A helix, a neighbouring strand and a loop made up this site, and together they posed a chemical problem. Oily side chains lay among charged and polar ones, so a binder had to cover the former without stranding the latter away from water. The target was a polymerase nucleotidyl transferase domain-containing protein from Methylococcales, possibly just one domain of it, and the binder was a nanobody.

Target sequence: MNSRQRLVCVEDLQTVLKQQKLLEQFAFSRLGVFGSFARNESGHDIDLFIEDDVSLETALRFKQCLEQVVDNPLDVMLKKWANPIVLHRAMKDMRYVEG

Starting nanobody: QVQLQESGGGLVQPGGSLRLSCIASGRLDSVAITGWFRQVPGKERTFVSGIRRSNGETYYVNSVKGRFTISRDRAKNTVYLQMNSLKPEDTAVYYCAAMTLNLSRTYWGQGTQVTVSS

Structure prediction before any mutation:
Amino acid sequence: MNSRQRLVCVEDLQTVLKQQKLLEQFAFSRLGVFGSFARNESGHDIDLFIEDDVSLETALRFKQCLEQVVDNPLDVMLKKWANPIVLHRAMKDMRYVEG
Amino acid sequence: QVQLQESGGGLVQPGGSLRLSCIASGRLDSVAITGWFRQVPGKERTFVSGIRRSNGETYYVNSVKGRFTISRDRAKNTVYLQMNSLKPEDTAVYYCAAMTLNLSRTYWGQGTQVTVSS
């Protein structure tokens, strides 16, 4: 059985990131969270934002690692490839977590 | 919405070569990167190579740099992976993948087996 956790708030995500040391492992300064999950609404998806200039491989590995412990579907937006309109909307409710 | 069909897998000896093909169809306007992942039984799929649709920029995992080359034929919506100097550790099911800009959606092919064995 998977020991994956369904997260319900940004604080749950903060706890998982600290426990797994994922931001340290991937050398992210912080991780953005936006959308309904960041507003503490009952969202299924967790919308994540990577602002660091990382390779596609690194971003995909991060998503995969987080998926091993988080049961929620994850959407990952990379700053360097973000659609400007989508990024502008995301910034309005963006929260940041640090590990 | 996006369908992917791989071909070109097979059995080869170490040092040999194979060329994989991936034909894409459907709504391709949301696809930012087309590429290849591979999977060994009991392990998760891992990135191998990709090509960005907008400008042709290529990406490779370090273990295949210099041995694998990704290319495309835009008229045929086809992406190729030329695999040279194959090693036993390259043995895997290779999946074509089409990824959106926000990595929120990945479309997968059914996979093609590559086996490198003497």

All structures and binding outcomes here were predicted computationally, not measured. Residues are numbered sequentially along each chain, not by an antibody scheme. Every substitution was made in the nanobody, and each candidate was built on and compared with the best design so far, the incumbent.

## Candidate 1: M99Y

We began in CDR3 with M99Y, exchanging a flexible side chain for an aromatic one. The starting design had no reliable docked position, so M99 had no known partners. With this substitution, binding was predicted to be poorer. The variant could not be placed reliably either, leaving no contacts to explain why.

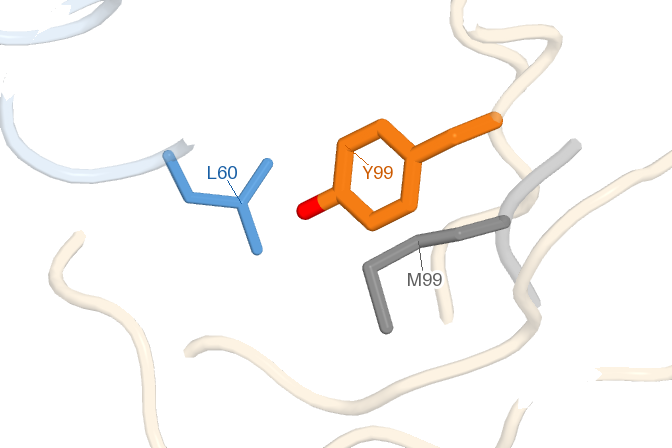
M99Y near target L60, with the old side chain gray, the new one orange and target residues blue. Here and below, any dashes link polar atoms that lie close in one sampled model; a bond that most other predictions lack is treated as absent in the text.

## Candidate 2: R52M, L101I, S104D

Next came R52M in CDR2, with L101I and S104D in CDR3, all at positions without established contacts. By the model's reckoning, this variant was a weaker binder than the incumbent. Its placement stayed uncertain, and no single substitution could be blamed.

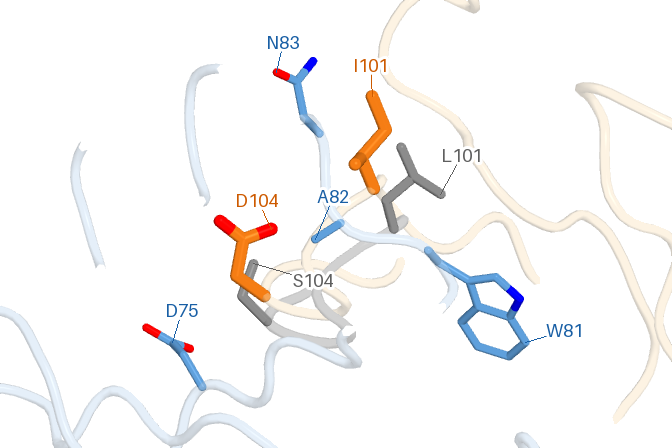
S104D and L101I, with target D75, W81, A82 and N83.

## Candidate 3: R52I

R52I replaced a long, positive CDR2 residue, its partners still unknown, with a branched hydrocarbon. It was a predicted loss for binding. No dependable interface emerged to offer an explanation.

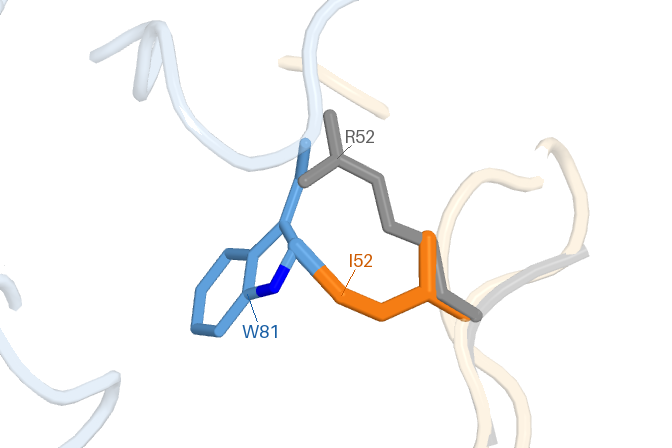
R52I near target W81, with the old binder laid onto the new pose.

## Candidate 4: A32G

A32G removed one methyl group from CDR1, where the alanine had no assignable contacts. With that change, predicted binding was far better, and the variant became the incumbent. The nanobody now docked convincingly, yet G32 itself made no consistent contact with the target. Glycine can adopt backbone angles that alanine disfavors, so it may have let the loop present its neighbours better.

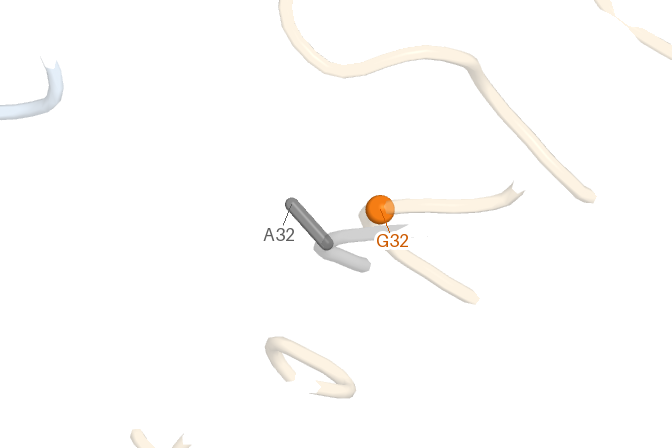
A32G, with no target residue close enough to be drawn.

## Candidate 5: I33T, Y59E, L103F

This candidate combined I33T in CDR1, Y59E in CDR2 and L103F in CDR3. I33 and Y59 had both rested against target L56 and W81. L103 had touched target L60, K63 and V76, its backbone hydrogen-bonding to K63. The model judged the variant a far weaker binder, and could no longer place it reliably. Two polar replacements at an oily patch, or a bulkier ring at 103, could each have been responsible.

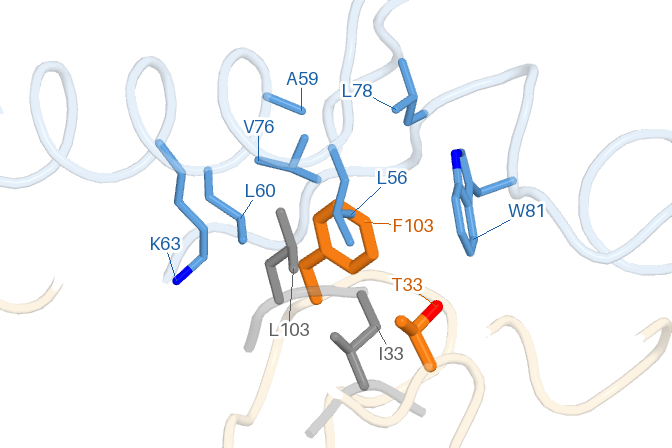
L103F and I33T, with target residues including L56, L60, K63, V76 and W81.

## Candidate 6: S104Q

S104Q lengthened a CDR3 serine that had only grazed L74 and D75 on the target's strand. It was a large loss for computed binding, and the docking became uncertain. Perhaps there was little room beside the strand: a residue with few contacts can still be limited in size.

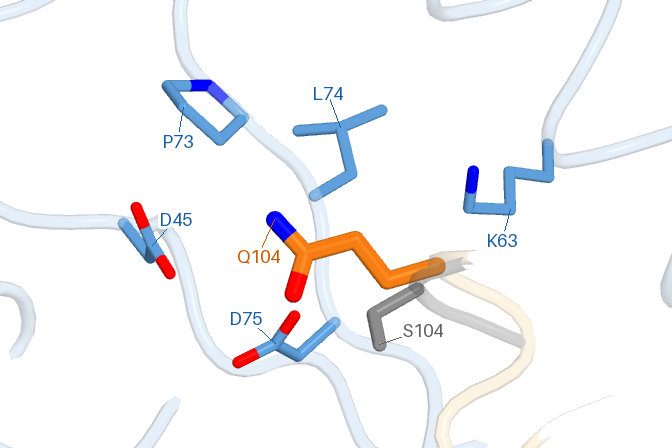
S104Q, with target residues including K63, L74 and D75.

## Candidate 7: N102P

N102P changed a CDR3 residue that had lain against target D75 and shared a backbone-to-backbone hydrogen bond with target V76. Binding was predicted to be better with proline, and this became the incumbent.

P102 settled against target M77, while the bond to V76 passed to the backbone of binder L103. L103 gave up its packing against V76 and its hydrogen bond to K63, and binder S104 came to rest on target D75. Proline cannot donate a backbone hydrogen bond, but its rigid ring plausibly held the loop in a shifted arrangement that suited the strand.

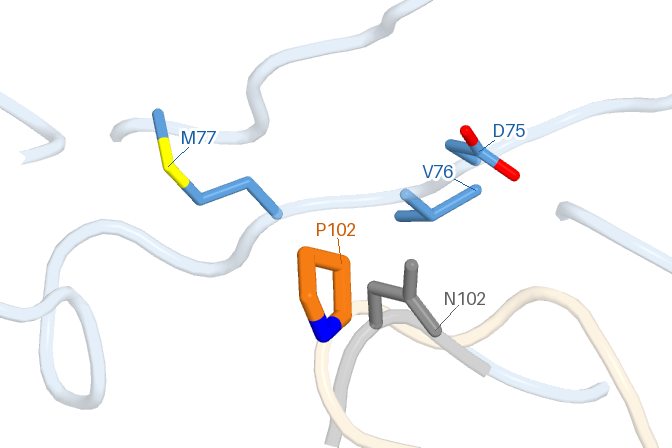
N102P beside target D75, V76 and M77.

## Candidate 8: T34I

T34I exchanged a hydroxyl for more hydrocarbon at a CDR1 position with no lasting target contact. By the model's reckoning, the variant bound about as well as the incumbent, which stayed. Isoleucine made no lasting contact either, consistent with the indifference.

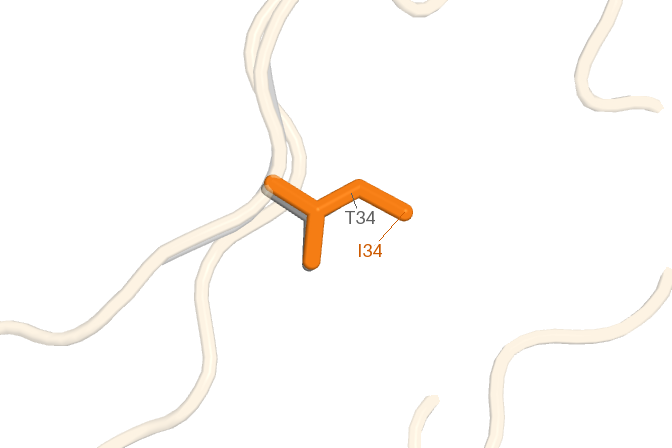
T34I, with no target residue near enough to appear.

## Candidate 9: R52L, L103R, S104I

R52L, L103R and S104I came together. R52 had leaned on target W81. L103 had met target L56 and L60 while pairing its backbone with V76, and S104 had touched target D75 and bonded to K63 through its backbone. The trio was a large predicted loss for binding, with no trustworthy docking. A positive charge among leucines and near K63 was a plausible cause, but so was extra bulk at 104, and the effects could not be separated.

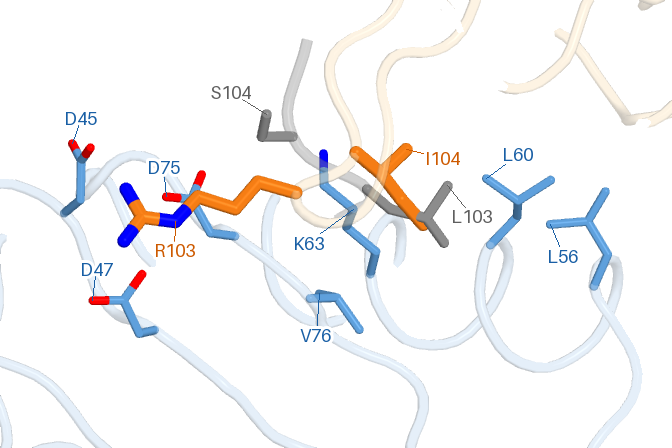
L103R and S104I with target residues including L56, L60, K63 and D75, the variant laid onto the earlier design's pose.

## Candidate 10: M99V

M99V shortened the CDR3 side chain that had pressed against L60 on the target's helix. With valine there, binding was expected to be far poorer. V99 only brushed L60, and the binder's framework residue F47 lost its contact with that leucine too. Binder L103 picked up target A59 and V76, apparently without compensating. Methionine's reach probably helped enclose L60, which being hydrophobic alone could not do.

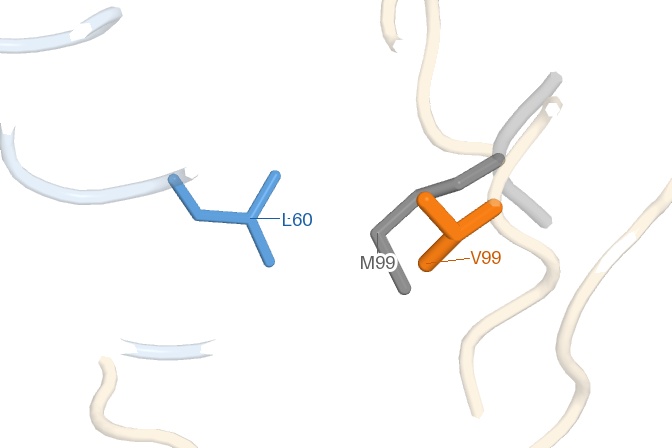
M99V beside target L60.

## Candidate 11: P102I

P102I put isoleucine where the proline ring had met target M77. The model rated this variant a far weaker binder than the incumbent and found no secure placement for it. Isoleucine should suit a methionine chemically, so the likelier trouble was lost backbone restraint or an awkward branched shape.

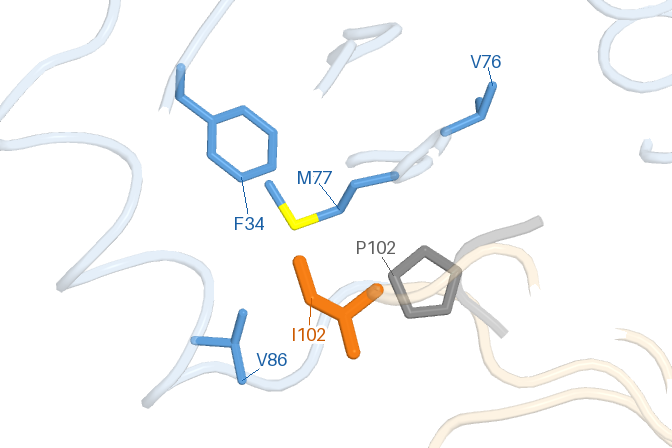
P102I, with target F34, V76, M77 and V86.

## Candidate 12: Y59E

Y59E returned alone, replacing the CDR2 ring that had covered target L56 and W81. It was computed to be roughly binding-neutral, and the incumbent stayed.

E59 left W81, but touched target S55 and L56 and hydrogen-bonded to the backbones of target L56 and E57. Binder R52 also gained a bond to the backbone of W81. Exposed amide groups at the start of a helix welcome a carboxylate, so polar bonds seemed to repay the lost ring. This cast suspicion on I33T or L103F in candidate 5, although the background had since changed.

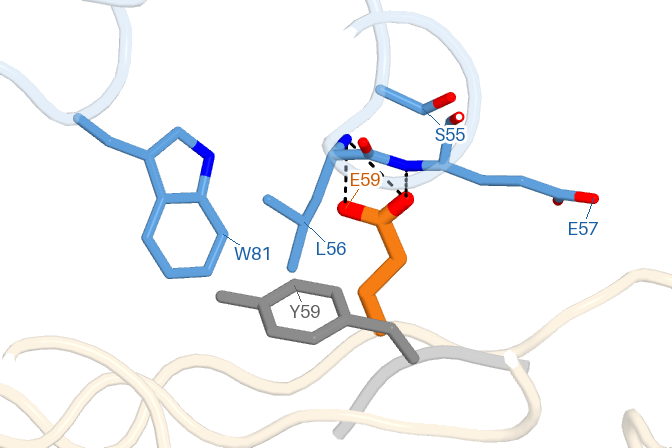
Y59E, with target S55, L56, E57 and W81.

## Candidate 13: R52L, Y59M, L101R

R52L, Y59M and L101R altered three residues that had all touched target W81, with Y59 also reaching L56. With all three in place, predicted binding was far poorer, and no reliable complex remained. Rebuilding so much of the tryptophan's surroundings, including a charge in place of L101, may have spoiled the fit, though no one change was isolated.

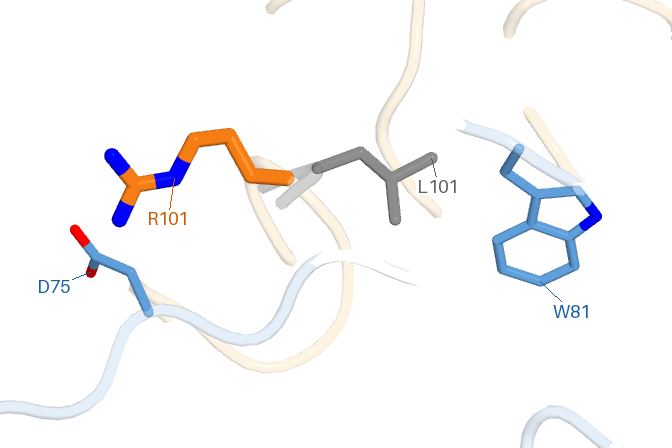
L101R near target D75 and W81, the variant laid onto the earlier design's pose.

## Candidate 14: P102W

P102W offered target M77 the largest side chain in place of the compact proline it had touched. By the model's reckoning, this was a far weaker binder, with no settled position. As with isoleucine, more hydrophobic surface did not help. Since the smaller asparagine had also supported docking, crowding may have compounded the loss of rigidity.

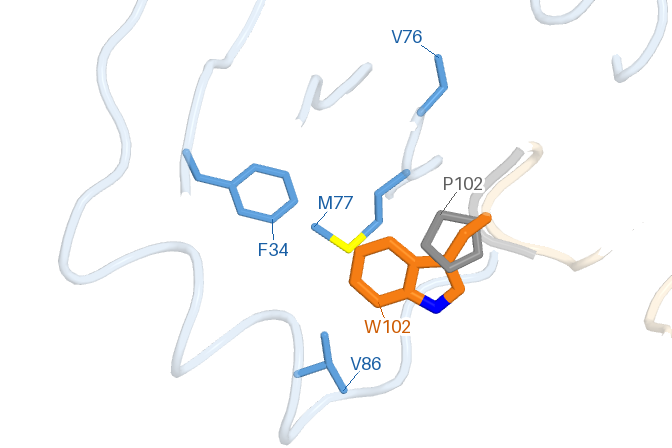
P102W, with target F34, V76, M77 and V86.

## Candidate 15: T34I, R52M, T100P

T34I was now joined by R52M and, in CDR3, T100P. Neither threonine had made a consistent target contact, while R52 had lain against W81. The combination was a predicted gain for binding, and all three were carried into the new incumbent.

M52 kept the contact with W81, I34 and P100 made none consistently, and binder S104 lost touch with target D75. Methionine may have suited the indole ring, or a second proline may have steadied CDR3. T34I alone had been neutral, but the credit could not be divided.

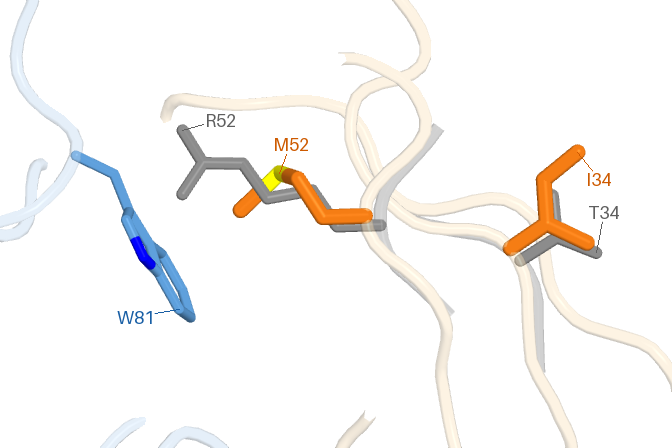
R52M and T34I, with target W81.

## Candidate 16: Y59S

Y59S cut back the tyrosine that had spanned target L56 and W81, leaving a small hydroxyl side chain. With serine there, binding was expected to be poorer. S59 only skimmed L56, and a new salt bridge from binder E57 to target K80 did not make up the difference. Serine was probably too short to supply either tyrosine's coverage or glutamate's hydrogen bonds.

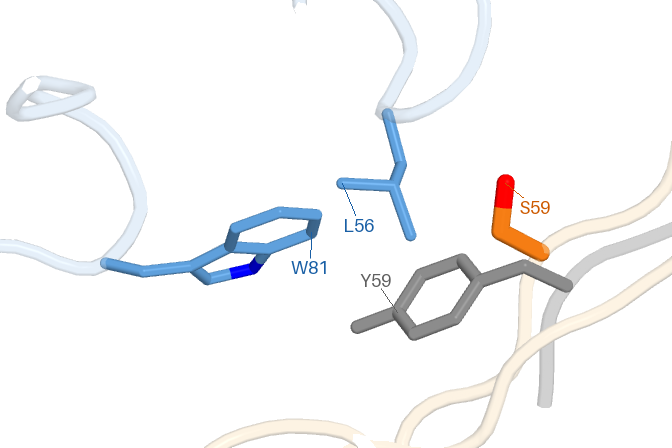
Y59S near target L56 and W81.

## Candidate 17: I33L, P100T, P102N

I33L accompanied two reversions, P100T and P102N. I33 had contacted target L56 and W81, P102 had contacted M77, and P100 had no regular partner. The model considered the variant a far weaker binder than the incumbent, and its docking became doubtful. Removing both prolines may have loosened CDR3, though the altered branching at 33 could also have mattered.

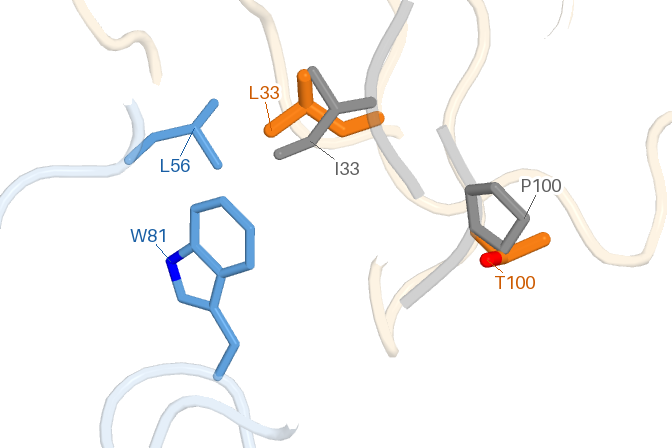
I33L and P100T, with target L56 and W81.

## Candidate 18: S104V

S104V changed the serine whose backbone had hydrogen-bonded to target K63. It was a large loss for predicted binding, and the complex was no longer reliably placed. Valine could in principle make the same backbone bond, so its branching presumably crowded the site or bent the loop. Glutamine's earlier result likewise suggested limited room.

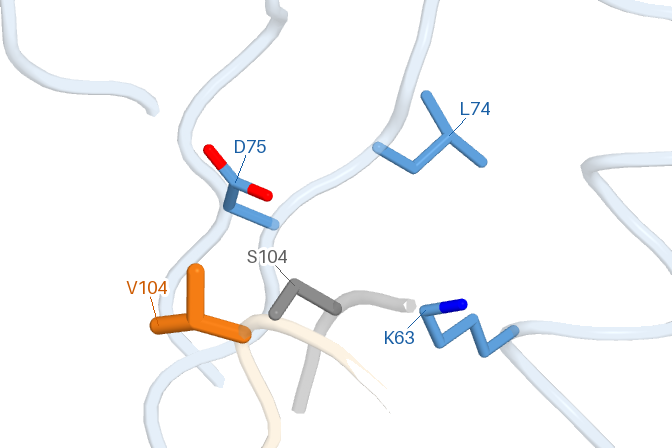
S104V, with target K63, L74 and D75.

## What this target wanted

The best design overall was candidate 15, carrying A32G, T34I, R52M, T100P and N102P. It had a confidently modelled interface and was predicted to bind far better than the start.

Final nanobody: QVQLQESGGGLVQPGGSLRLSCIASGRLDSVGIIGWFRQVPGKERTFVSGIMRSNGETYYVNSVKGRFTISRDRAKNTVYLQMNSLKPEDTAVYYCAAMPLPLSRTYWGQGTQVTVSS

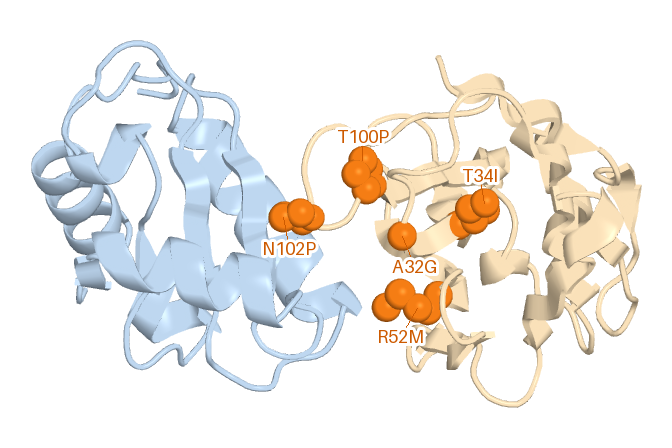
The whole final complex, with the target pale blue, the binder pale orange and side chains that differ from the start as orange spheres.

The predictions favored hydrophobic cover for the target's L56, L60 and W81. Binder I33, M52, Y59 and L101 surrounded W81, while F37, F47, M99 and L103 gathered around L60. I33, F47, Y59 and L103 also covered L56. At the margin, binder V61 met target E57, and binder E44 hydrogen-bonded to target Q64. The framework contacts were never tested by substitution, and 33, 101 and 103 were changed only in combinations.

Along the strand, the predictions favored proline at binder position 102 against target M77, leucine at 103 with its backbone paired to V76, and a small serine at 104 with its backbone bonded to K63. Position 99 did best with a long, flexible hydrophobic side chain, and 59 accepted either an aromatic ring or a glutamate able to reach the helix backbone. Glycine at 32 brought the largest predicted gain without any steady contact of its own, so loop shape seemed to matter alongside surface chemistry.

The predictions argued against shortening 99 or 59, replacing the proline at 102, enlarging 104, and combinations that put arginine in place of the leucines at 101 or 103.